How does a small helical binder hold a surface that is greasy in some places and acidic in others? This site on a Pseudomonas phage tail assembly chaperone mixes exposed hydrophobic side chains with carboxylates and loop backbone, and any polar group that a binder covers must give up some of its water.

Target sequence: MMFFYSAVTGGLYVHDINGTTMPADVMEISEEEYLALISAAAEGNVLVPDSNGLPLISAPRVNSGALAFAEREWRDAQLAATDGLVSRHRDELESGTETTVTSAQYTELQAYRRTLRSWPESGQFPLIEDRPPAPSWLSGGLS

The starting design is a 70-residue minibinder that meets the site with two helices: RRRLRRRIRILFEIVRKFEPRLDRLRRYAESDDPAVRAFAAYRLQRFQNFYEQLLRLLLKMIEEEEEEEQ

The predicted pose of the binder on its target:
């Protein structure tokens, strides 16, 4: 089975699947290279051509200034939205009353908040699909 | 024979990596934030194309394995 890359489309192609519908500029790659490239894409990376039209694995290149700023604002908003739960839990423990969230939920909340604080330093930042996941009990998830 | 089974296993693992990423991108493509929505939609289209091709490749390799075991 033969595998190909097109610098023009940025796509990968397979002879037995794509047949004669491949771009005219395709260059043959090994199966091992195909598997490495498609695996890297599954992890969120992009494929870019080198000076010879052969594929390189690269982190996504968007206009990252605006997206990075938006992701920091989103992260700060999530911390702000959960500050009240932290304060309330501590007040409830200090007063000896029944707590609004369980001890296990509070542990999950604090783990989530730690991941939020480090989100800009993550290797996945600022990819929106890789945002830290909220605990499922916290407002039903993603927004 | 053994090489084909290994390739099928590798492809299954890659498919399973794509699936949760596509699910997240689909959710973000419905975001109220226009920049998030546009970015997610762009990435979703490219990764969906890779995923669909990968599924067709996987099915073809499974068919080849079954033919070799006759």
């Amino acid at each position: 089975m033969m595998f190909f890359y097109s610098a023009v489309t940025g796509g990968l192609y397979v002879h037995d699947i794509n047949g004669t519908t491949m771009p005219a500029d395709v260059m043959e790659i090994s199966e091992e290279e195909y598997l490495a490239l498609i695996s890297a894409a599954a992890e969120g990376n992009v494929l870019v051509p080198d000076s010879n039209g052969l594929p390189l694995i690269s982190a996504p290149r968007v206009n990252s200034g605006a997206l990075a700023f938006a992701e920091r604002e989103w992260r700060d908003a999530q911390l702000a939205a959960t500050d009240g739960l932290v304060s309330r839990h501590r007040d409830e423990l200090e007063s000896g009353t029944e707590t609004t969230v369980t001890s296990a939920q509070y542990t999950e909340l604090q783990a989530y908040r730690r991941t939020l604080r480090s989100w800009p330093e993550s290797g996945q930042f600022p990819l929106i699909e890789d945002r830290p996941p909220a605990p499922s009990w916290l407002s039903g998830g993603l927004s | 024979r053994r090489r084909l089974r290994r390739r099928i296993r590798i492809l299954f693992e890659i498919v399973r990596k794509f699936e949760p990423r596509l699910d997240r991108l689909r959710r973000y493509a419905e975001s109220d934030d226009p920049a998030v929505r546009a970015f997610a939609a762009y990435r979703l289209q490219r990764f969906q194309n890779f995923y669909e091709q990968l599924l067709r490749l996987l099915l073809k390799m499974i068919e080849e394995e079954e033919e070799e075991e006759q």

All structures and outcomes here are computed rather than measured, with each effect drawn from a comparison of predicted complexes. Each mutant is built on and judged against the working design, the best binder so far.

## Mutant 1

Problem: Should the combination R24H, Y28E, R56D and L57F be avoided?

Solution: Yes, predicted binding drops sharply. The binder loses R24's salt bridge to target D130 and Y28's packing against target I128, E129 and R131. Binder D56 only grazes target I17, F57 finds new neighbours, and the pose shifts. Trading positive charge for negative beside an acidic loop plausibly contributes.

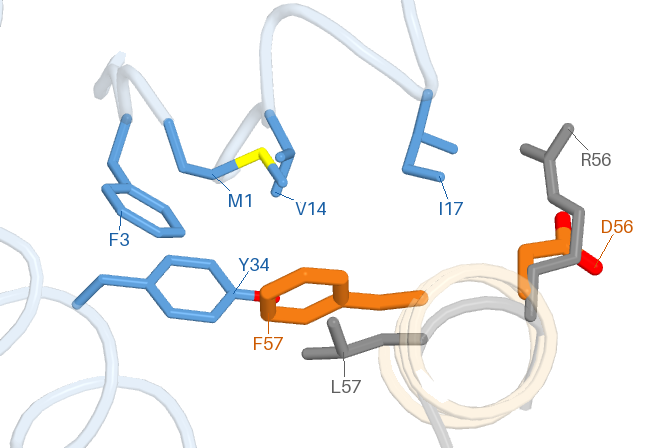
L57F and R56D near target F3, I17 and Y34, with old side chains gray, new ones orange and target residues blue. Dashes in these pictures mark polar contacts in a single prediction; the discussion ignores those that don't recur across predictions.

## Mutant 2

Problem: What are I14T and R43Q likely to do to binding?

Solution: Diminish it, according to the prediction. The smaller binder T14 keeps target I38 but loses S39. Binder Q43 gives up arginine's salt bridge to target E129 and its hydrogen bond to the target's G44 backbone. Either loss could matter.

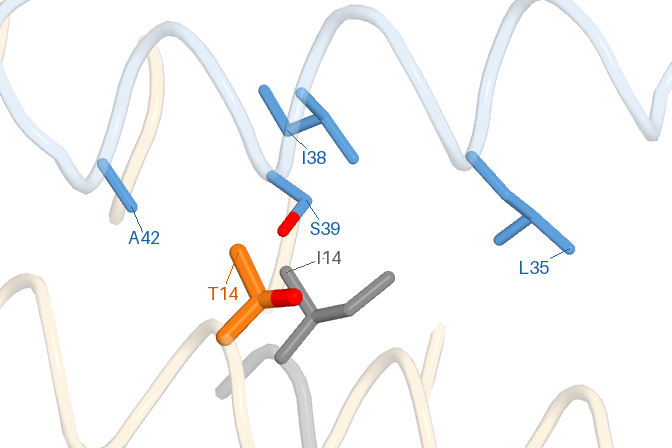
I14T beside target I38 and S39.

## Mutant 3

Problem: Would F18Y, F50M, L54F and K60Q leave the design binding any differently?

Solution: Yes, it is predicted to bind more weakly. Binder positions 18 and 54 keep their partners, while M50 loses target A41 and Q60 loosens from target M1 and D16. These modest changes identify no clear culprit.

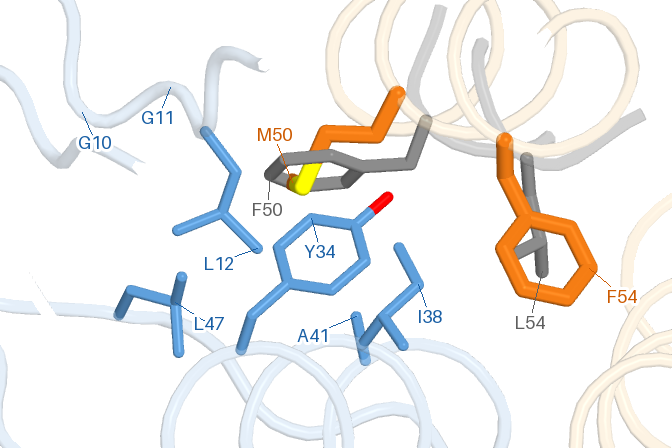
F50M and L54F near target L12, I38 and A41.

## Mutant 4

Problem: Do V36L and F39Y bring about stronger binding?

Solution: No, modelled binding roughly matches the working design. Binder L36 rests on target I128 as valine does. Binder Y39 adds hydrogen bonds to target E129 and the I128 backbone, which may only repay the cost of displacing water. Neither substitution is kept.

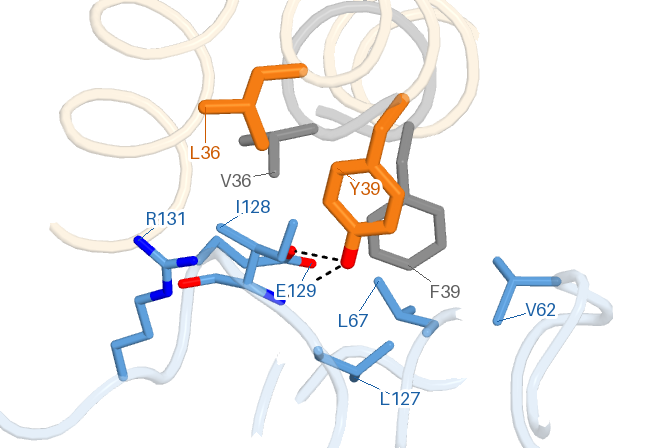
F39Y and V36L near target L67, L127, I128 and E129.

## Mutant 5

Problem: If the binder carried K60L and E64S, would binding get stronger?

Solution: No, it is expected to stay about the same. Binder position 60 keeps target M1 and exchanges D16 for I17. E64S removes a like charge near target D16, but repulsion at this edge may be mild anyway.

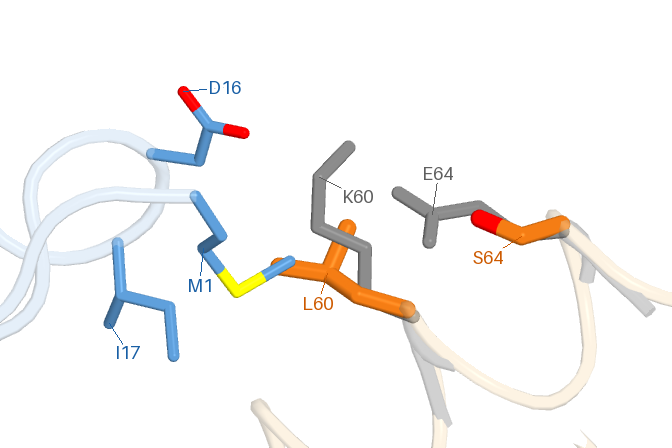
K60L and E64S beside target M1, D16 and I17.

## Mutant 6

Problem: Should the set V36Y, R43T, R56W and K60H be avoided?

Solution: Yes, computed binding falls. Binder Y36 gains hydrogen bonds to target E71 and the P126 backbone, while W56 and H60 stay against target I17 and M1, respectively. Binder T43, however, has no lasting contact. As in mutant 2, the missing salt bridge to target E129 is a suspect.

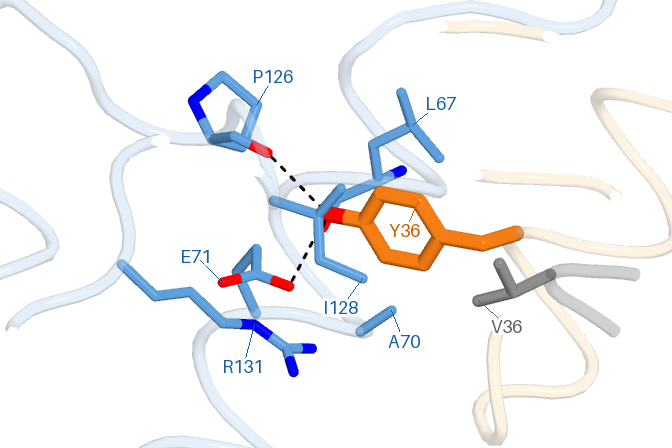
V36Y among target L67, E71, P126 and I128.

## Mutant 7

Problem: What are F50D and Q53M likely to do to binding?

Solution: Little or nothing, by the prediction. Binder D50 keeps target I38 but loses L12 and A41, and binder M53 trades hydrogen bonds for packing on target I17 and N18. Placing a charge against hydrophobic residues is usually costly, and the contacts don't explain this tolerance.

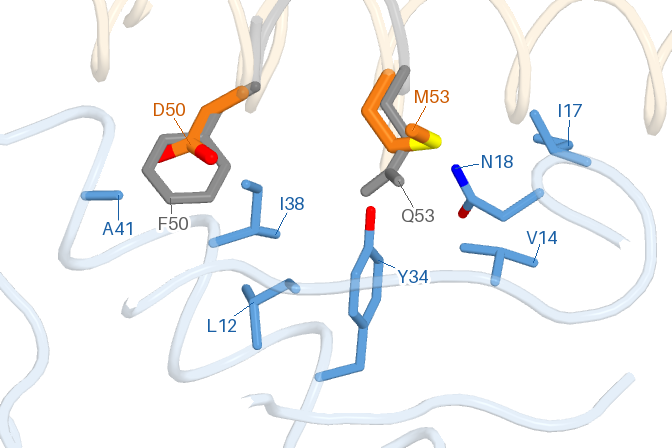
Q53M and F50D near target L12, I17, N18 and I38.

## Mutant 8

Problem: Would L11M, I14F, F47Y and L57F change how the design binds?

Solution: Yes, predicted binding is far weaker, and the binder cannot be placed reliably. In the working design, binder L11 and I14 lie against L35, I38 and S39 of a target helix, F47 meets target G44, and L57 meets target M1 and Y34. Bulkier replacements may crowd this fit.

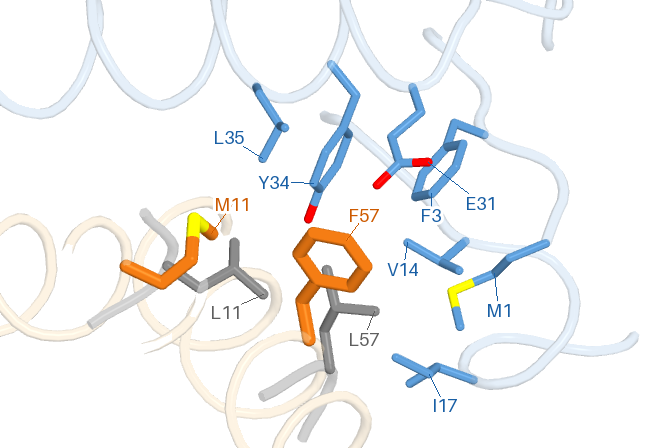
L57F and L11M with target M1, Y34 and L35.

## Mutant 9

Problem: Do R7A and V36L produce stronger binding?

Solution: No, modelled binding weakens. Binder A7 cannot make arginine's salt bridge to target E31, while L36 still touches target I128. Since V36L is tolerated in mutant 4, the lost charge pair is the likelier cause.

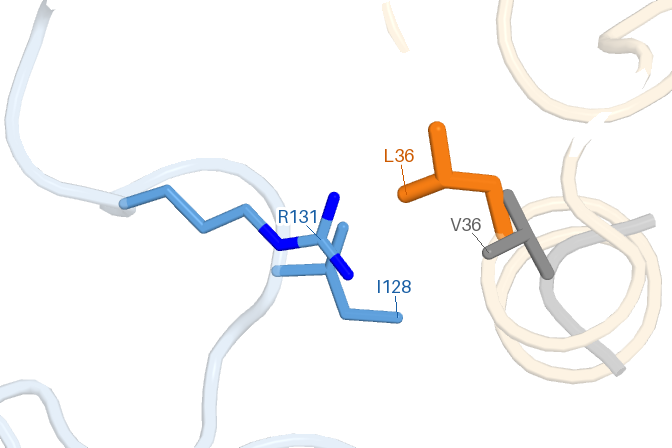
V36L near target I128 and R131, with the old binder laid onto the new pose.

## Mutant 10

Problem: If the binder carried Y28F and L54M, would it bind more strongly?

Solution: No, predicted binding stays about level. Binder F28 covers target I128, E129 and R131 just as tyrosine does, suggesting that the hydroxyl is dispensable. Binder M54, still hydrophobic, remains on target I38.

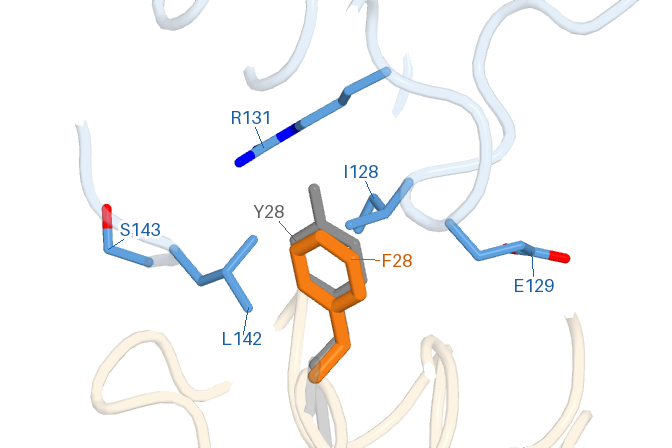
Y28F beside target I128, E129 and R131.

## Mutant 11

Problem: Should the combination K17Y, F18L, L25D and A40S be avoided?

Solution: Yes, computed binding plunges, leaving no trustworthy pose. The old contacts suggest reasons: K17Y removes a salt bridge to target E43, F18L takes a ring off target I38, A41 and A42, and L25D puts an acid beside target E129. Binder A40 only brushes target I128 to begin with.

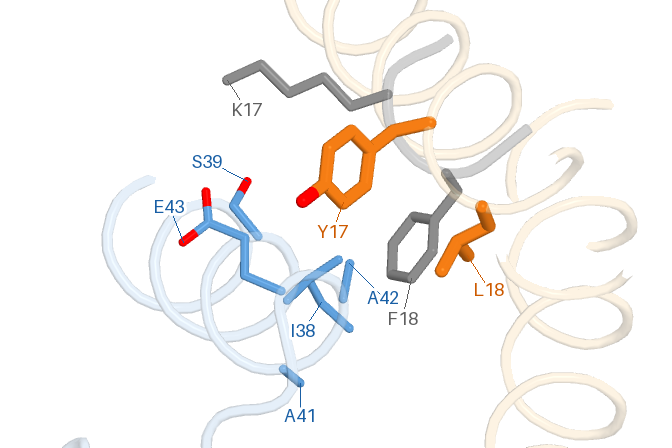
K17Y and F18L with target I38, A41, A42 and E43.

## Mutant 12

Problem: What are Y28F, F47H, L54E and M61A likely to do to binding?

Solution: They are predicted to diminish it greatly, and the new contacts are too uncertain to read. Y28F is tolerated in mutant 10, and binder M61 hardly reaches the target. Suspicion falls on L54E, which brings a charge to target I38, and F47H, which sets a more polar ring by target G44.

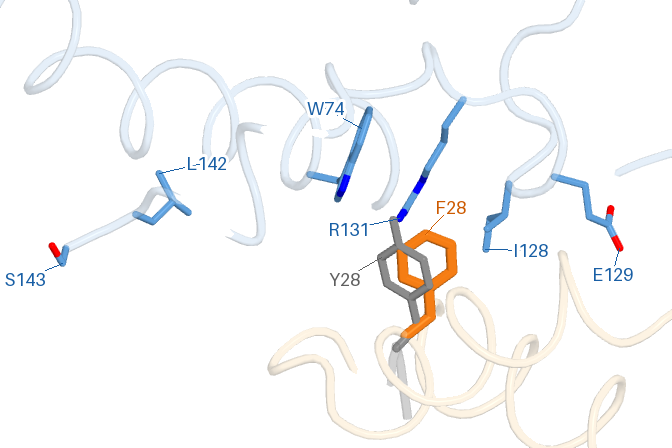
Y28F with target W74, I128, E129 and R131.

## Mutant 13

Problem: Would A35D and F50Y leave the design binding any differently?

Solution: Yes, it is predicted to bind more strongly. Binder Y50 keeps phenylalanine's packing on target L12, I38 and A41, adds G11 and L47, and hydrogen-bonds to the target's G10 backbone, although binder Q53 loses its bond to target L12. Tyrosine seems to suit a greasy patch edged with exposed backbone. Binder position 35 has no lasting contact before or after, but the substitutions are not tested separately. Both enter the working design, which until now has been the starting one.

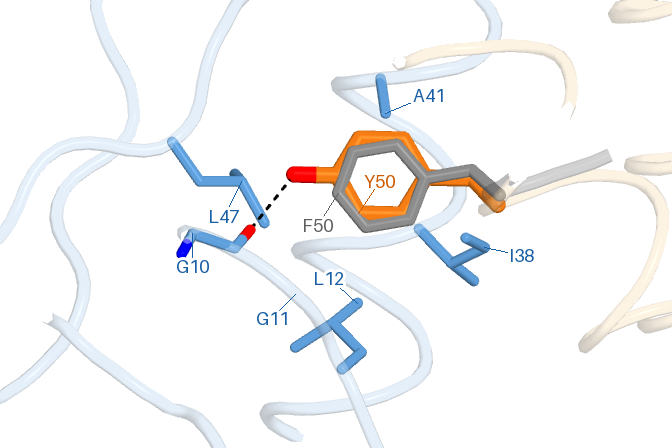
F50Y among target G10, G11, L12, I38, A41 and L47.

## Mutant 14

Problem: Do I10R, F39Y, F47L and K60A bring about stronger binding?

Solution: Yes, stronger binding is predicted. Binder position 10, previously just skimming target L35, now packs against it and forms a salt bridge with target E32. Binder Y39 hydrogen-bonds to target E129 and the I128 backbone, while binder L47 and A60 largely withdraw from the interface. F39Y brings no clear gain in mutant 4, so the new salt bridge is an appealing but unproven explanation. All four join the working design.

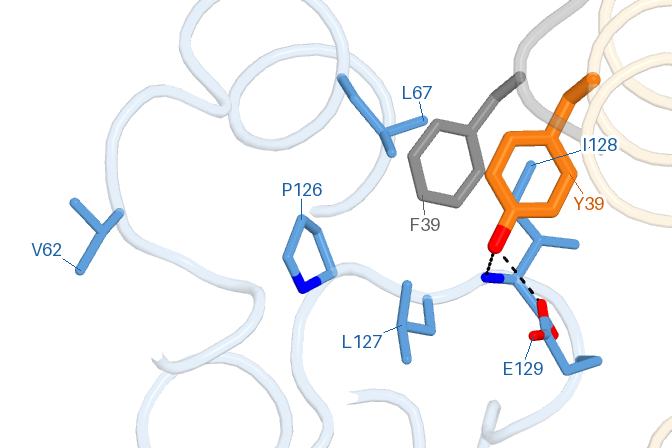
F39Y beside target L67, L127, I128 and E129.

## Mutant 15

Problem: If the binder carried L25R, R27L, Y28A and Y50F, would binding get stronger?

Solution: No, it is expected to weaken severely. Binder positions 25 and 28 let go of the target loop around E129, and the unchanged binder R21 loses its salt bridge to that residue. Y50F deletes the hydrogen bond to target G10, while binder position 27 stays out of contact. Packing on the loop may help hold the nearby charge pairs together.

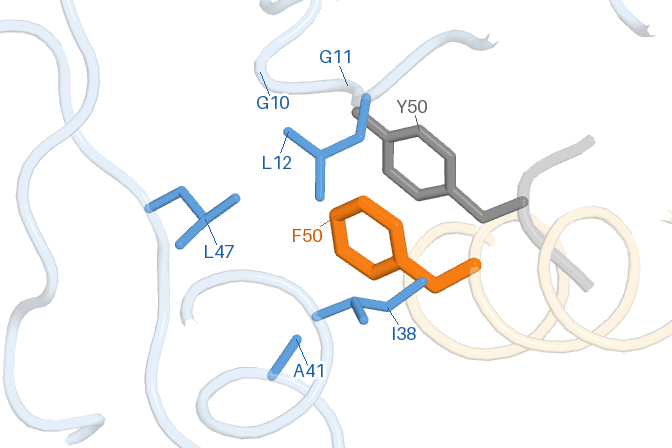
Y50F near target G10, L12, I38 and A41.

## Mutant 16

Problem: Should the pair R24A and Q53A be avoided?

Solution: Yes, predicted binding falls steeply. Binder A24 still touches target E129 but loses the hydrogen bond to its backbone and the salt bridge to target D130. Binder A53 loses hydrogen bonds to target L12, N18 and Y34. Mutant 7 tolerates methionine at binder position 53, hinting that the cost comes from losing R24, losing bulk at 53, or both.

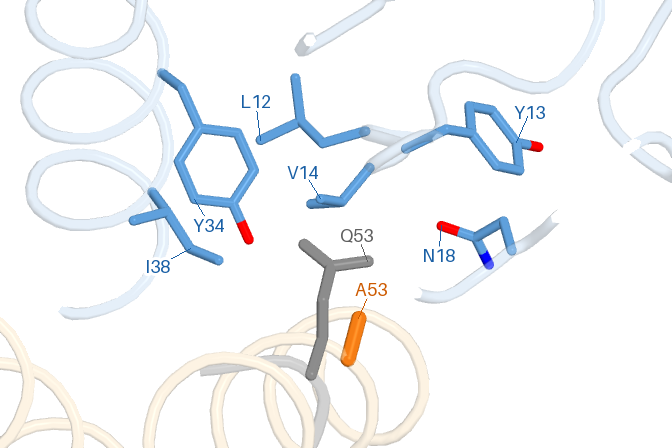
Q53A near target L12, V14, N18 and Y34.

## What this target wants

The best design overall is mutant 14, predicted to bind better than the start and with a confidently modelled interface. It carries I10R, A35D, F39Y, F47L, F50Y and K60A.

Final sequence: RRRLRRRIRRLFEIVRKFEPRLDRLRRYAESDDPDVRAYAAYRLQRLQNYYEQLLRLLLAMIEEEEEEEQ

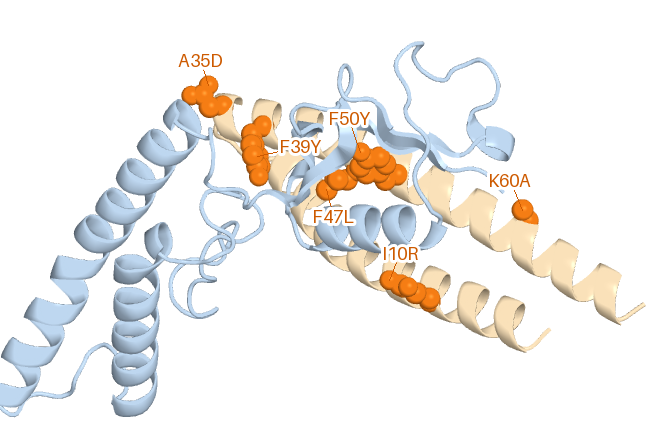
The final complex, with the target pale blue, the binder pale orange and the side chains that differ from the start as orange spheres.

The predictions favor positive charge facing the target's acids. Binder R21, R24 and R43 surround target E129 and D130, while binder R7, R10 and K17 pair with E31, E32 and E43 along a target helix.

Between these charges, they favor well-fitted hydrophobic packing: binder L11, I14, F18 and L54 against that same helix, L57 near target Y34, and L25 and an aromatic ring at 28 against the target's I128–E129 loop. Tyrosines at binder positions 39 and 50 combine packing with hydrogen bonds to target backbone, as does Q53. Binder positions 47 and 60 appear able to take smaller side chains.

Because every mutant combines substitutions, the warnings are inferences. The predictions disfavor removing binder arginines 7, 24 or 43, stripping the ring from 28, placing acids at 25, 28 or 54, and enlarging several hydrophobic contacts at once.